Designing a nanobody against a bacteriocin immunity protein

The surface this nanobody covers is a mostly helical face of a bacteriocin immunity protein from Burkholderiaceae. Hydrophobic side chains lie among acidic and polar ones, and all three of the nanobody's binding loops, CDR1, CDR2 and CDR3, reach them.

Target sequence: MNRDELIVLIGRMRESNYASDEEAENDIEILNRNVADPYAMDYIFQKEYEDMSLEEVVDKILSYRPIQL

Starting nanobody: QVQLVESGGGLVQPGGSLRLSCAASGFTPDLFGMYGLGWFRQAPGQGLEAVAAIRSGGSSTYYADSVKGRFTISRDNSKNTLYLQMNSLRAEDTAVYYCAASGQLLTTNAYDYHYWGQGTLVTVSS

Folding the sequences together gives this model.
């Protein structure tokens, strides 16, 4: 999933105009399959990150590097 | 700042029961229910083991083979709380039990969990 595709997904998730919990879970599943950052959900939804733009959130997620020895 | 706090651990006889609770705080309202939750345990001298996990929303569960039929994971998203009902306890269930939260819908991989409780000790001894 490229940067532009992530912007669309995360924008939809932040708007949170879902008709059902299943629709929200479907987008979370897409995120989970394409993103390794365990904090991605926090950047999208937690109030402490609400001032980050969509582009800032996506770039932070894409810059994530898993812990290595 | 998210915090998870376990309670309900203690000393119990083999065959006994305990109910562990995990109270979550610091989540933006209604967000807790979007997280996958899990119970992990670590026995003395052993590695960390996934015991049970529950999907965001609560619709699916996982249990380790060693606890199937004896343990029940549940969540009450209105109270920001995760539970582990442990029945028919055995000496090999003795461990520190940790609750954990993940942005993954359902996972047993400890690396997917970034919020962790401090642990609660369960001792099963005659």

The structures and effects on binding are computed rather than measured, so they may be mistaken. Residues are numbered sequentially along each chain, not by an antibody scheme. Each round makes one mutation in the best design so far, which is replaced only when the variant is favored.

Round 1 tries Y115N in CDR3, where the tyrosine rests against target D42 and hydrogen-bonds to it. The calculation has no real preference. Asparagine only grazes target D42 and Q46, suggesting that the tyrosine's contacts are dispensable.

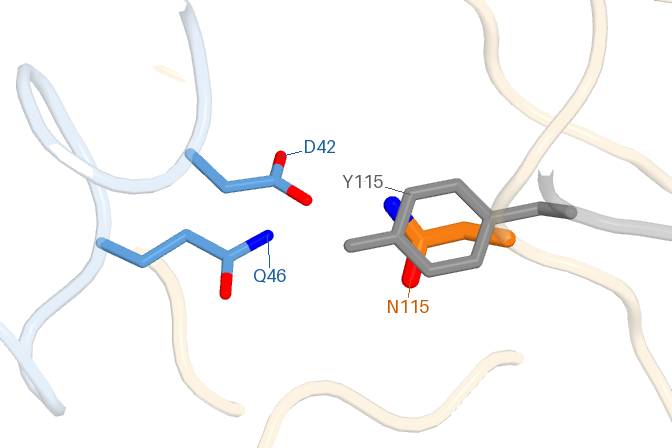
Y115N near target D42 and Q46, with the old side chain gray, the new one orange and target residues blue. Throughout, dashed lines are the polar contacts of just the one model drawn; the discussion ignores those that don't recur across predictions.

Round 2 makes Y35R in CDR1. This tyrosine lies against target M41 and hydrogen-bonds to the backbone and side chain of D42. The mutation is disfavored. No reliable binding pose emerges; although arginine could pair with an aspartate, it probably cannot replace the ring's fit.

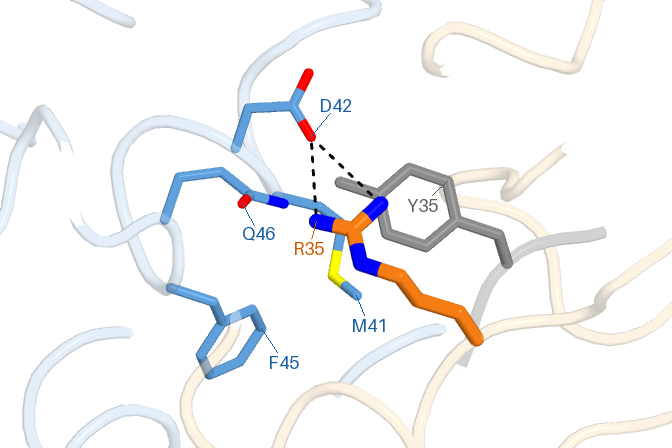
Y35R with target M41, D42, F45 and Q46.

In round 3, L31S replaces a CDR1 leucine that leans on target F45 and Q46. The result is about even, so leucine stays. Serine touches target F45 and hydrogen-bonds to its backbone. Binder T28 gains packing while binder Q104 loses it, perhaps a balanced trade.

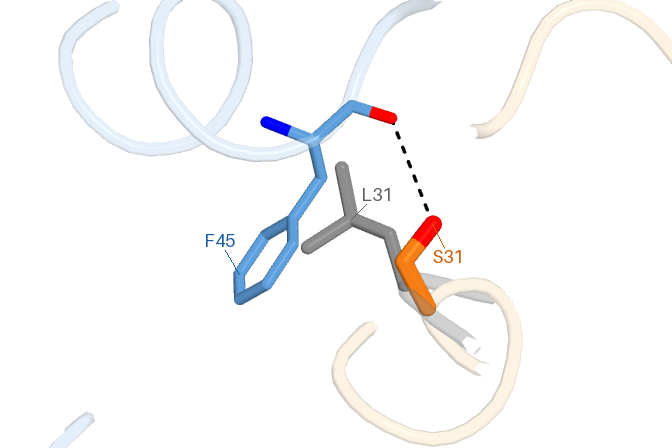
L31S beside target F45, with the old binder laid onto the new pose.

Round 4 tests F27V in CDR1, where phenylalanine only brushes target Q46. The calculation disfavors it, and the pose becomes uncertain. So faint a contact does not explain the loss; the ring may instead support the loop's shape.

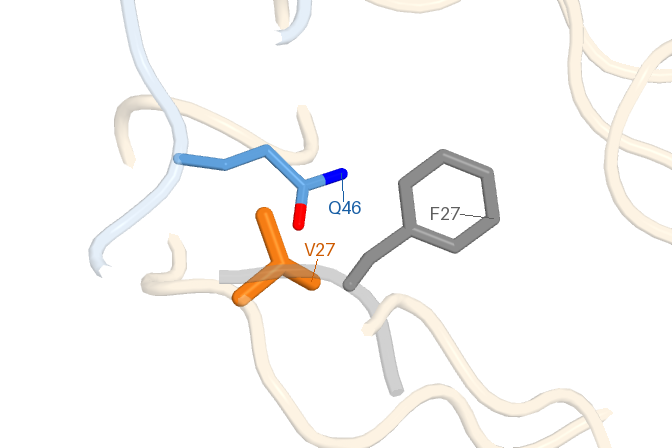
F27V near target Q46.

Round 5 brings G103A to CDR3, where the glycine backbone hydrogen-bonds to target N32. Alanine is disfavored. The binder cannot be placed with confidence, possibly because the loop needs glycine's small size or unusual backbone angles.

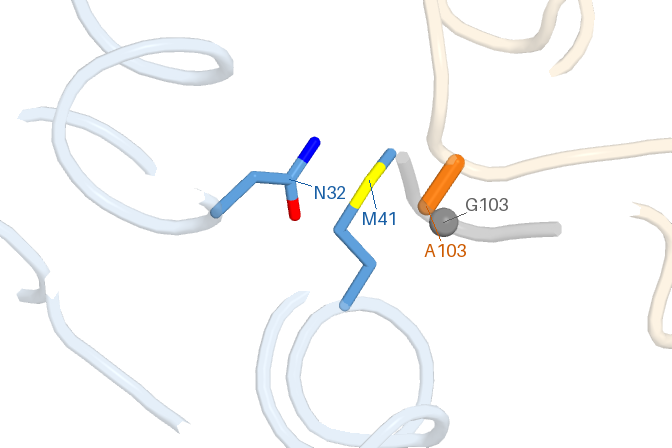
G103A with target N32 and M41.

Round 6 makes R55S in CDR2, replacing an arginine that forms a salt bridge with target E25. The calculation favors it, and it is carried forward. Serine hydrogen-bonds to E25, as the backbones of binder G57 and G58 now do, and binder Y35 gains a bond to target Q46. The shorter side chain seems to let the loop close around the carboxylate.

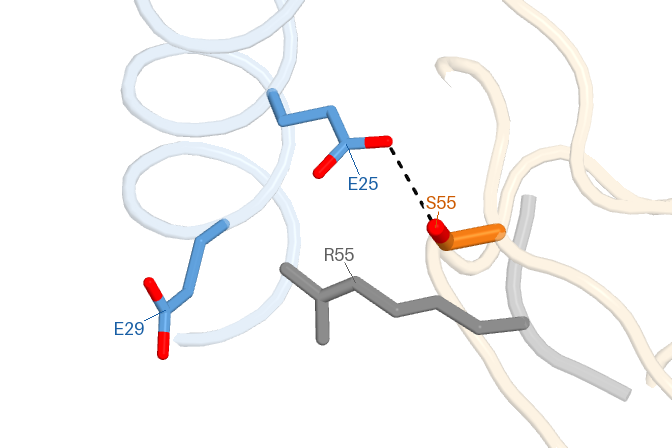
R55S with target E25 and E29.

Round 7 returns to L31S, now alongside S55, with the leucine resting on target F45. This time it is strongly favored and joins the best design so far. Serine keeps the contact, and binder T28 gains a hydrogen bond to the F45 backbone. The contrast with round 3 suggests that the benefit depends on how R55S seats the binder.

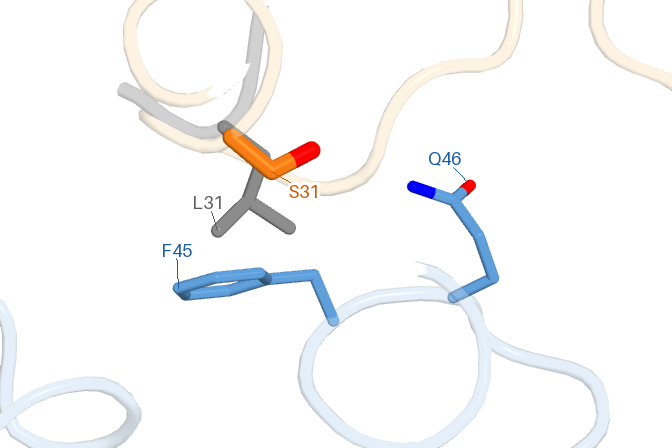
L31S with target F45 and Q46.

Round 8 tries G103R at the glycine whose backbone bonds to target N32. It is disfavored by the calculation. Arginine reaches target Y39 and forms a salt bridge with D42, but binder positions 103 to 105 lose their contacts with target N32. That loss probably outweighs the new charge pair.

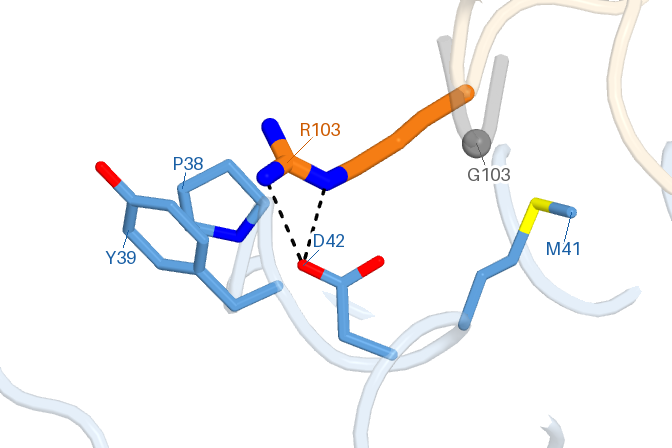
G103R with target P38, Y39, M41 and D42.

In round 9, G58D alters a CDR2 glycine whose backbone hydrogen-bonds to target E25. The calculation strongly disfavors it. The bond survives, but the aspartate sits close to target D21, making repulsion between negative charges the likely cause.

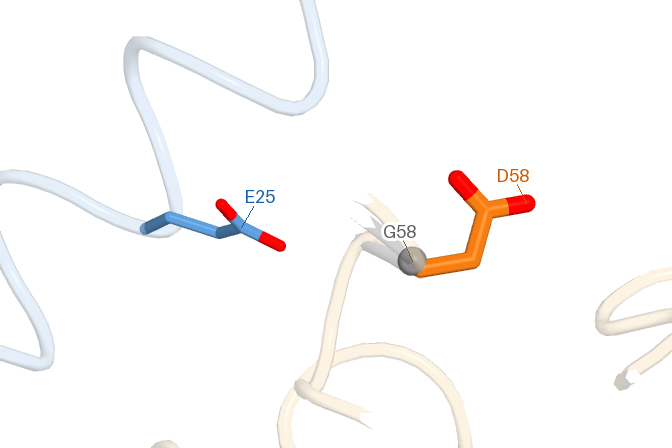
G58D beside target E25.

Round 10 tests S31W, where serine touches target F45. The variant comes out about level, and serine stays. Tryptophan only skims target F45 and Q46. Binder T28 loses its bond to the F45 backbone, while binder Y35 gains bonds to the backbone of target M41 and D42, which may compensate.

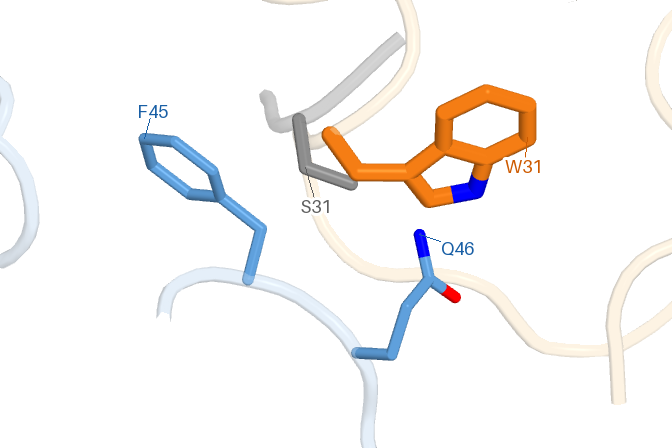
S31W with target F45 and Q46.

Round 11 makes L105Y in CDR3. Leucine nestles against target E25 and I28, and its backbone bonds to N32. Tyrosine is strongly disfavored. It keeps those contacts and adds target E29, so the contacts alone do not explain the result; the larger, more polar ring may fit poorly.

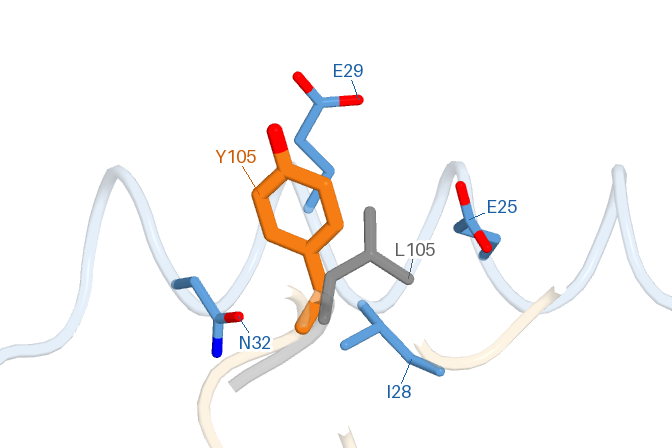
L105Y with target E25, I28, E29 and N32.

Round 12 introduces G26S in CDR1, at a glycine that hardly reaches target Q46. The calculation is essentially indifferent. Serine makes the same marginal contact, presumably too peripheral to matter.

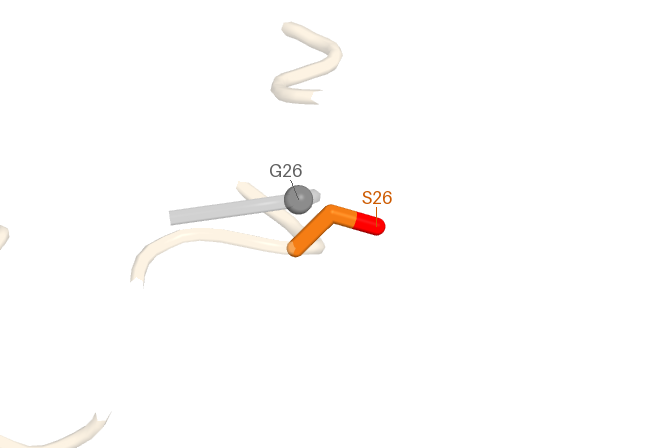
G26S, with no target residue close enough to draw.

In round 13, S59Y replaces a CDR2 serine hydrogen-bonded to target E25. It is neither favored nor disfavored. Tyrosine lies across target D21, E22 and E25, and this packing may make up for the lost bond.

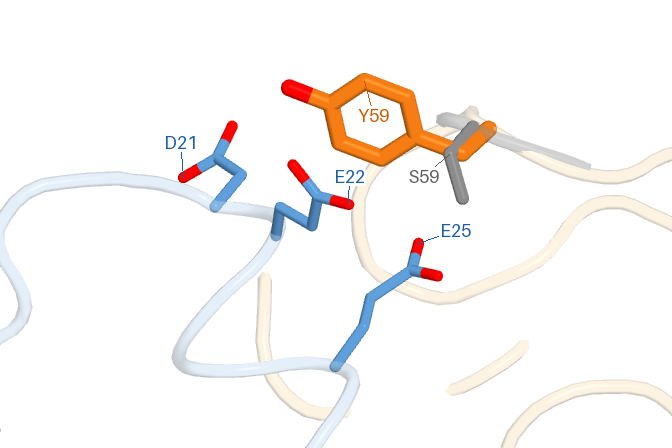
S59Y with target D21, E22 and E25.

Round 14 tries S55Y, where serine hydrogen-bonds to the side chain of target E25. The calculation disfavors it by a wide margin. Tyrosine presses against E25 and bonds to its backbone instead. Together with the earlier arginine, this suggests that bulky residues suit position 55 poorly.

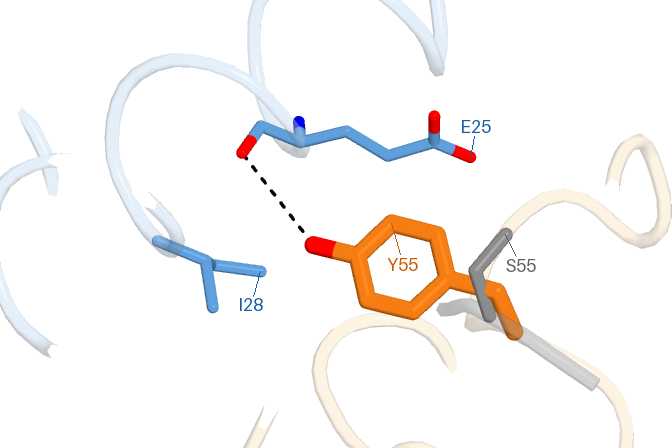
S55Y with target E25 and I28.

Round 15 makes G103L, again at the glycine bonded to target N32. Leucine is strongly disfavored, and no dependable pose results. With alanine and arginine also losing, the likeliest reading is that a side chain here disturbs how CDR3 meets the target.

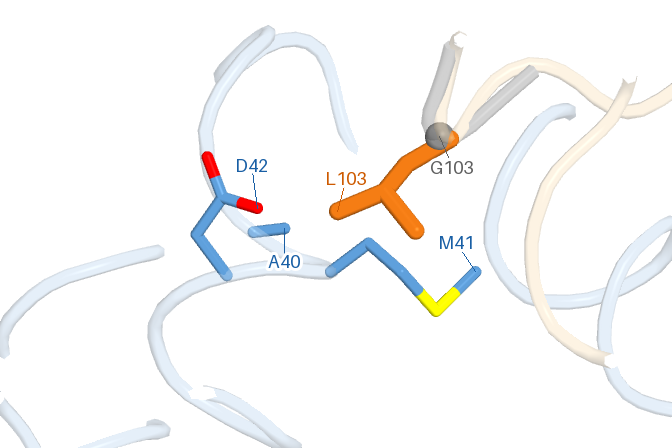
G103L laid onto the earlier design's pose, with target A40, M41 and D42.

Round 16 tests Y115E at the tyrosine that touches and bonds to target D42. The calculation strongly disfavors it. Glutamate hydrogen-bonds to target Q46 but brings negative charge close to D42, and binder G58 and S59 lose their bonds to target E25. Since neutral asparagine is tolerated, charge is a likelier cause than the missing ring.

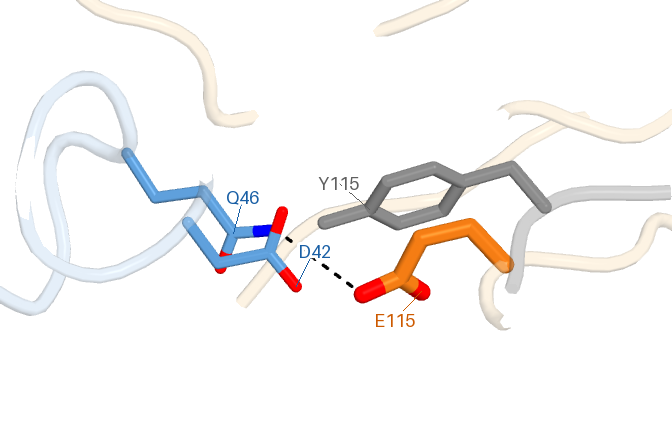
Y115E with target D42 and Q46.

In round 17, H114V changes a CDR3 histidine that sits against target P38 and Y39 and hydrogen-bonds to the P38 backbone. Valine is favored and carried forward. It keeps the packing without the bond, while binder T28, M34 and Y35 gain contacts with target Q46, M41 and D42, respectively. A compact hydrophobic group may suit the proline and tyrosine rings and let CDR1 settle closer.

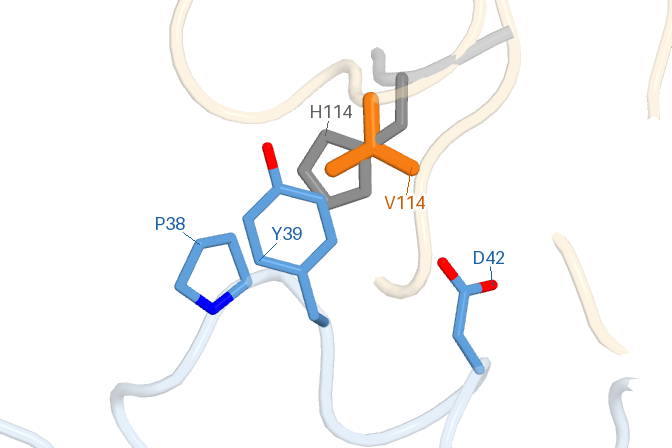
H114V with target P38, Y39 and D42.

Round 18 makes Y35M, where tyrosine rests on target M41 and hydrogen-bonds to D42 and Q46. The mutation is heavily disfavored by the calculation, and the pose is unreliable. As with arginine, a flexible chain apparently cannot stand in for a rigid ring with a well-placed hydroxyl.

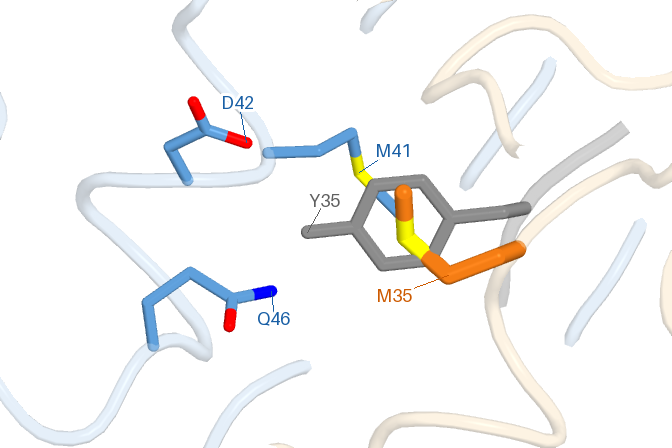
Y35M with target M41, D42 and Q46.

Round 19 tries F27S at the phenylalanine that grazes target Q46. The calculation strongly disfavors it. Serine scarcely reaches target K47, binder T28 loses hydrogen bonds to target F45 and Q46, and binder M34 loses contact with target M41. Like the valine result, this points to a ring that supports CDR1 from within.

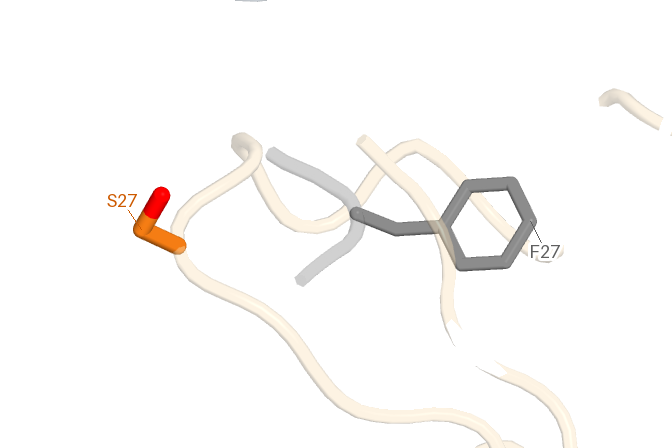
F27S, with the old binder laid onto the new pose and no target residue close enough to draw.

The best design overall comes from round 17 and carries L31S, R55S and H114V. The calculation strongly favors it over the start, and its interface is predicted with confidence.

Final nanobody: QVQLVESGGGLVQPGGSLRLSCAASGFTPDSFGMYGLGWFRQAPGQGLEAVAAISSGGSSTYYADSVKGRFTISRDNSKNTLYLQMNSLRAEDTAVYYCAASGQLLTTNAYDYVYWGQGTLVTVSS

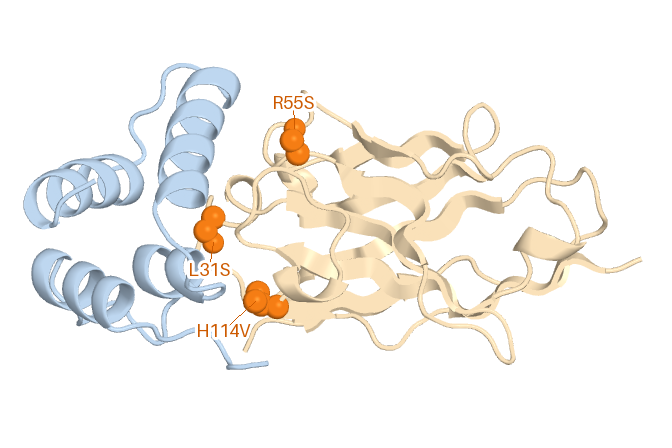
The final complex, with the target pale blue, the binder pale orange and side chains that differ from the start as orange spheres.

The predictions favor a binder whose CDR1 covers target I28, M41 and F45 with M34 and Y35, while the tyrosine and T28 supply hydrogen bonds to the stretch from target D42 to Q46. They prefer phenylalanine at binder position 27, probably for loop support. Serine beats leucine at 31 once S55 is present, though tryptophan does about as well, so small size alone is not the rule there.

In CDR2, they favor a small polar residue at 55, with the neighboring glycine backbones helping to hold target E25. In CDR3, they favor glycine at 103 against target N32, leucine at 105 against target I28, and compact, hydrophobic valine at 114 against target P38 and Y39. Binder positions 26, 59 and 115 each tolerate the neutral replacement tried. The changes to avoid, by these predictions, are bulk at 55, any of the tested side chains at 103, tyrosine at 105, loss of the rings at 27 and 35, and negative charge at 58 or 115, close to target D21 and D42.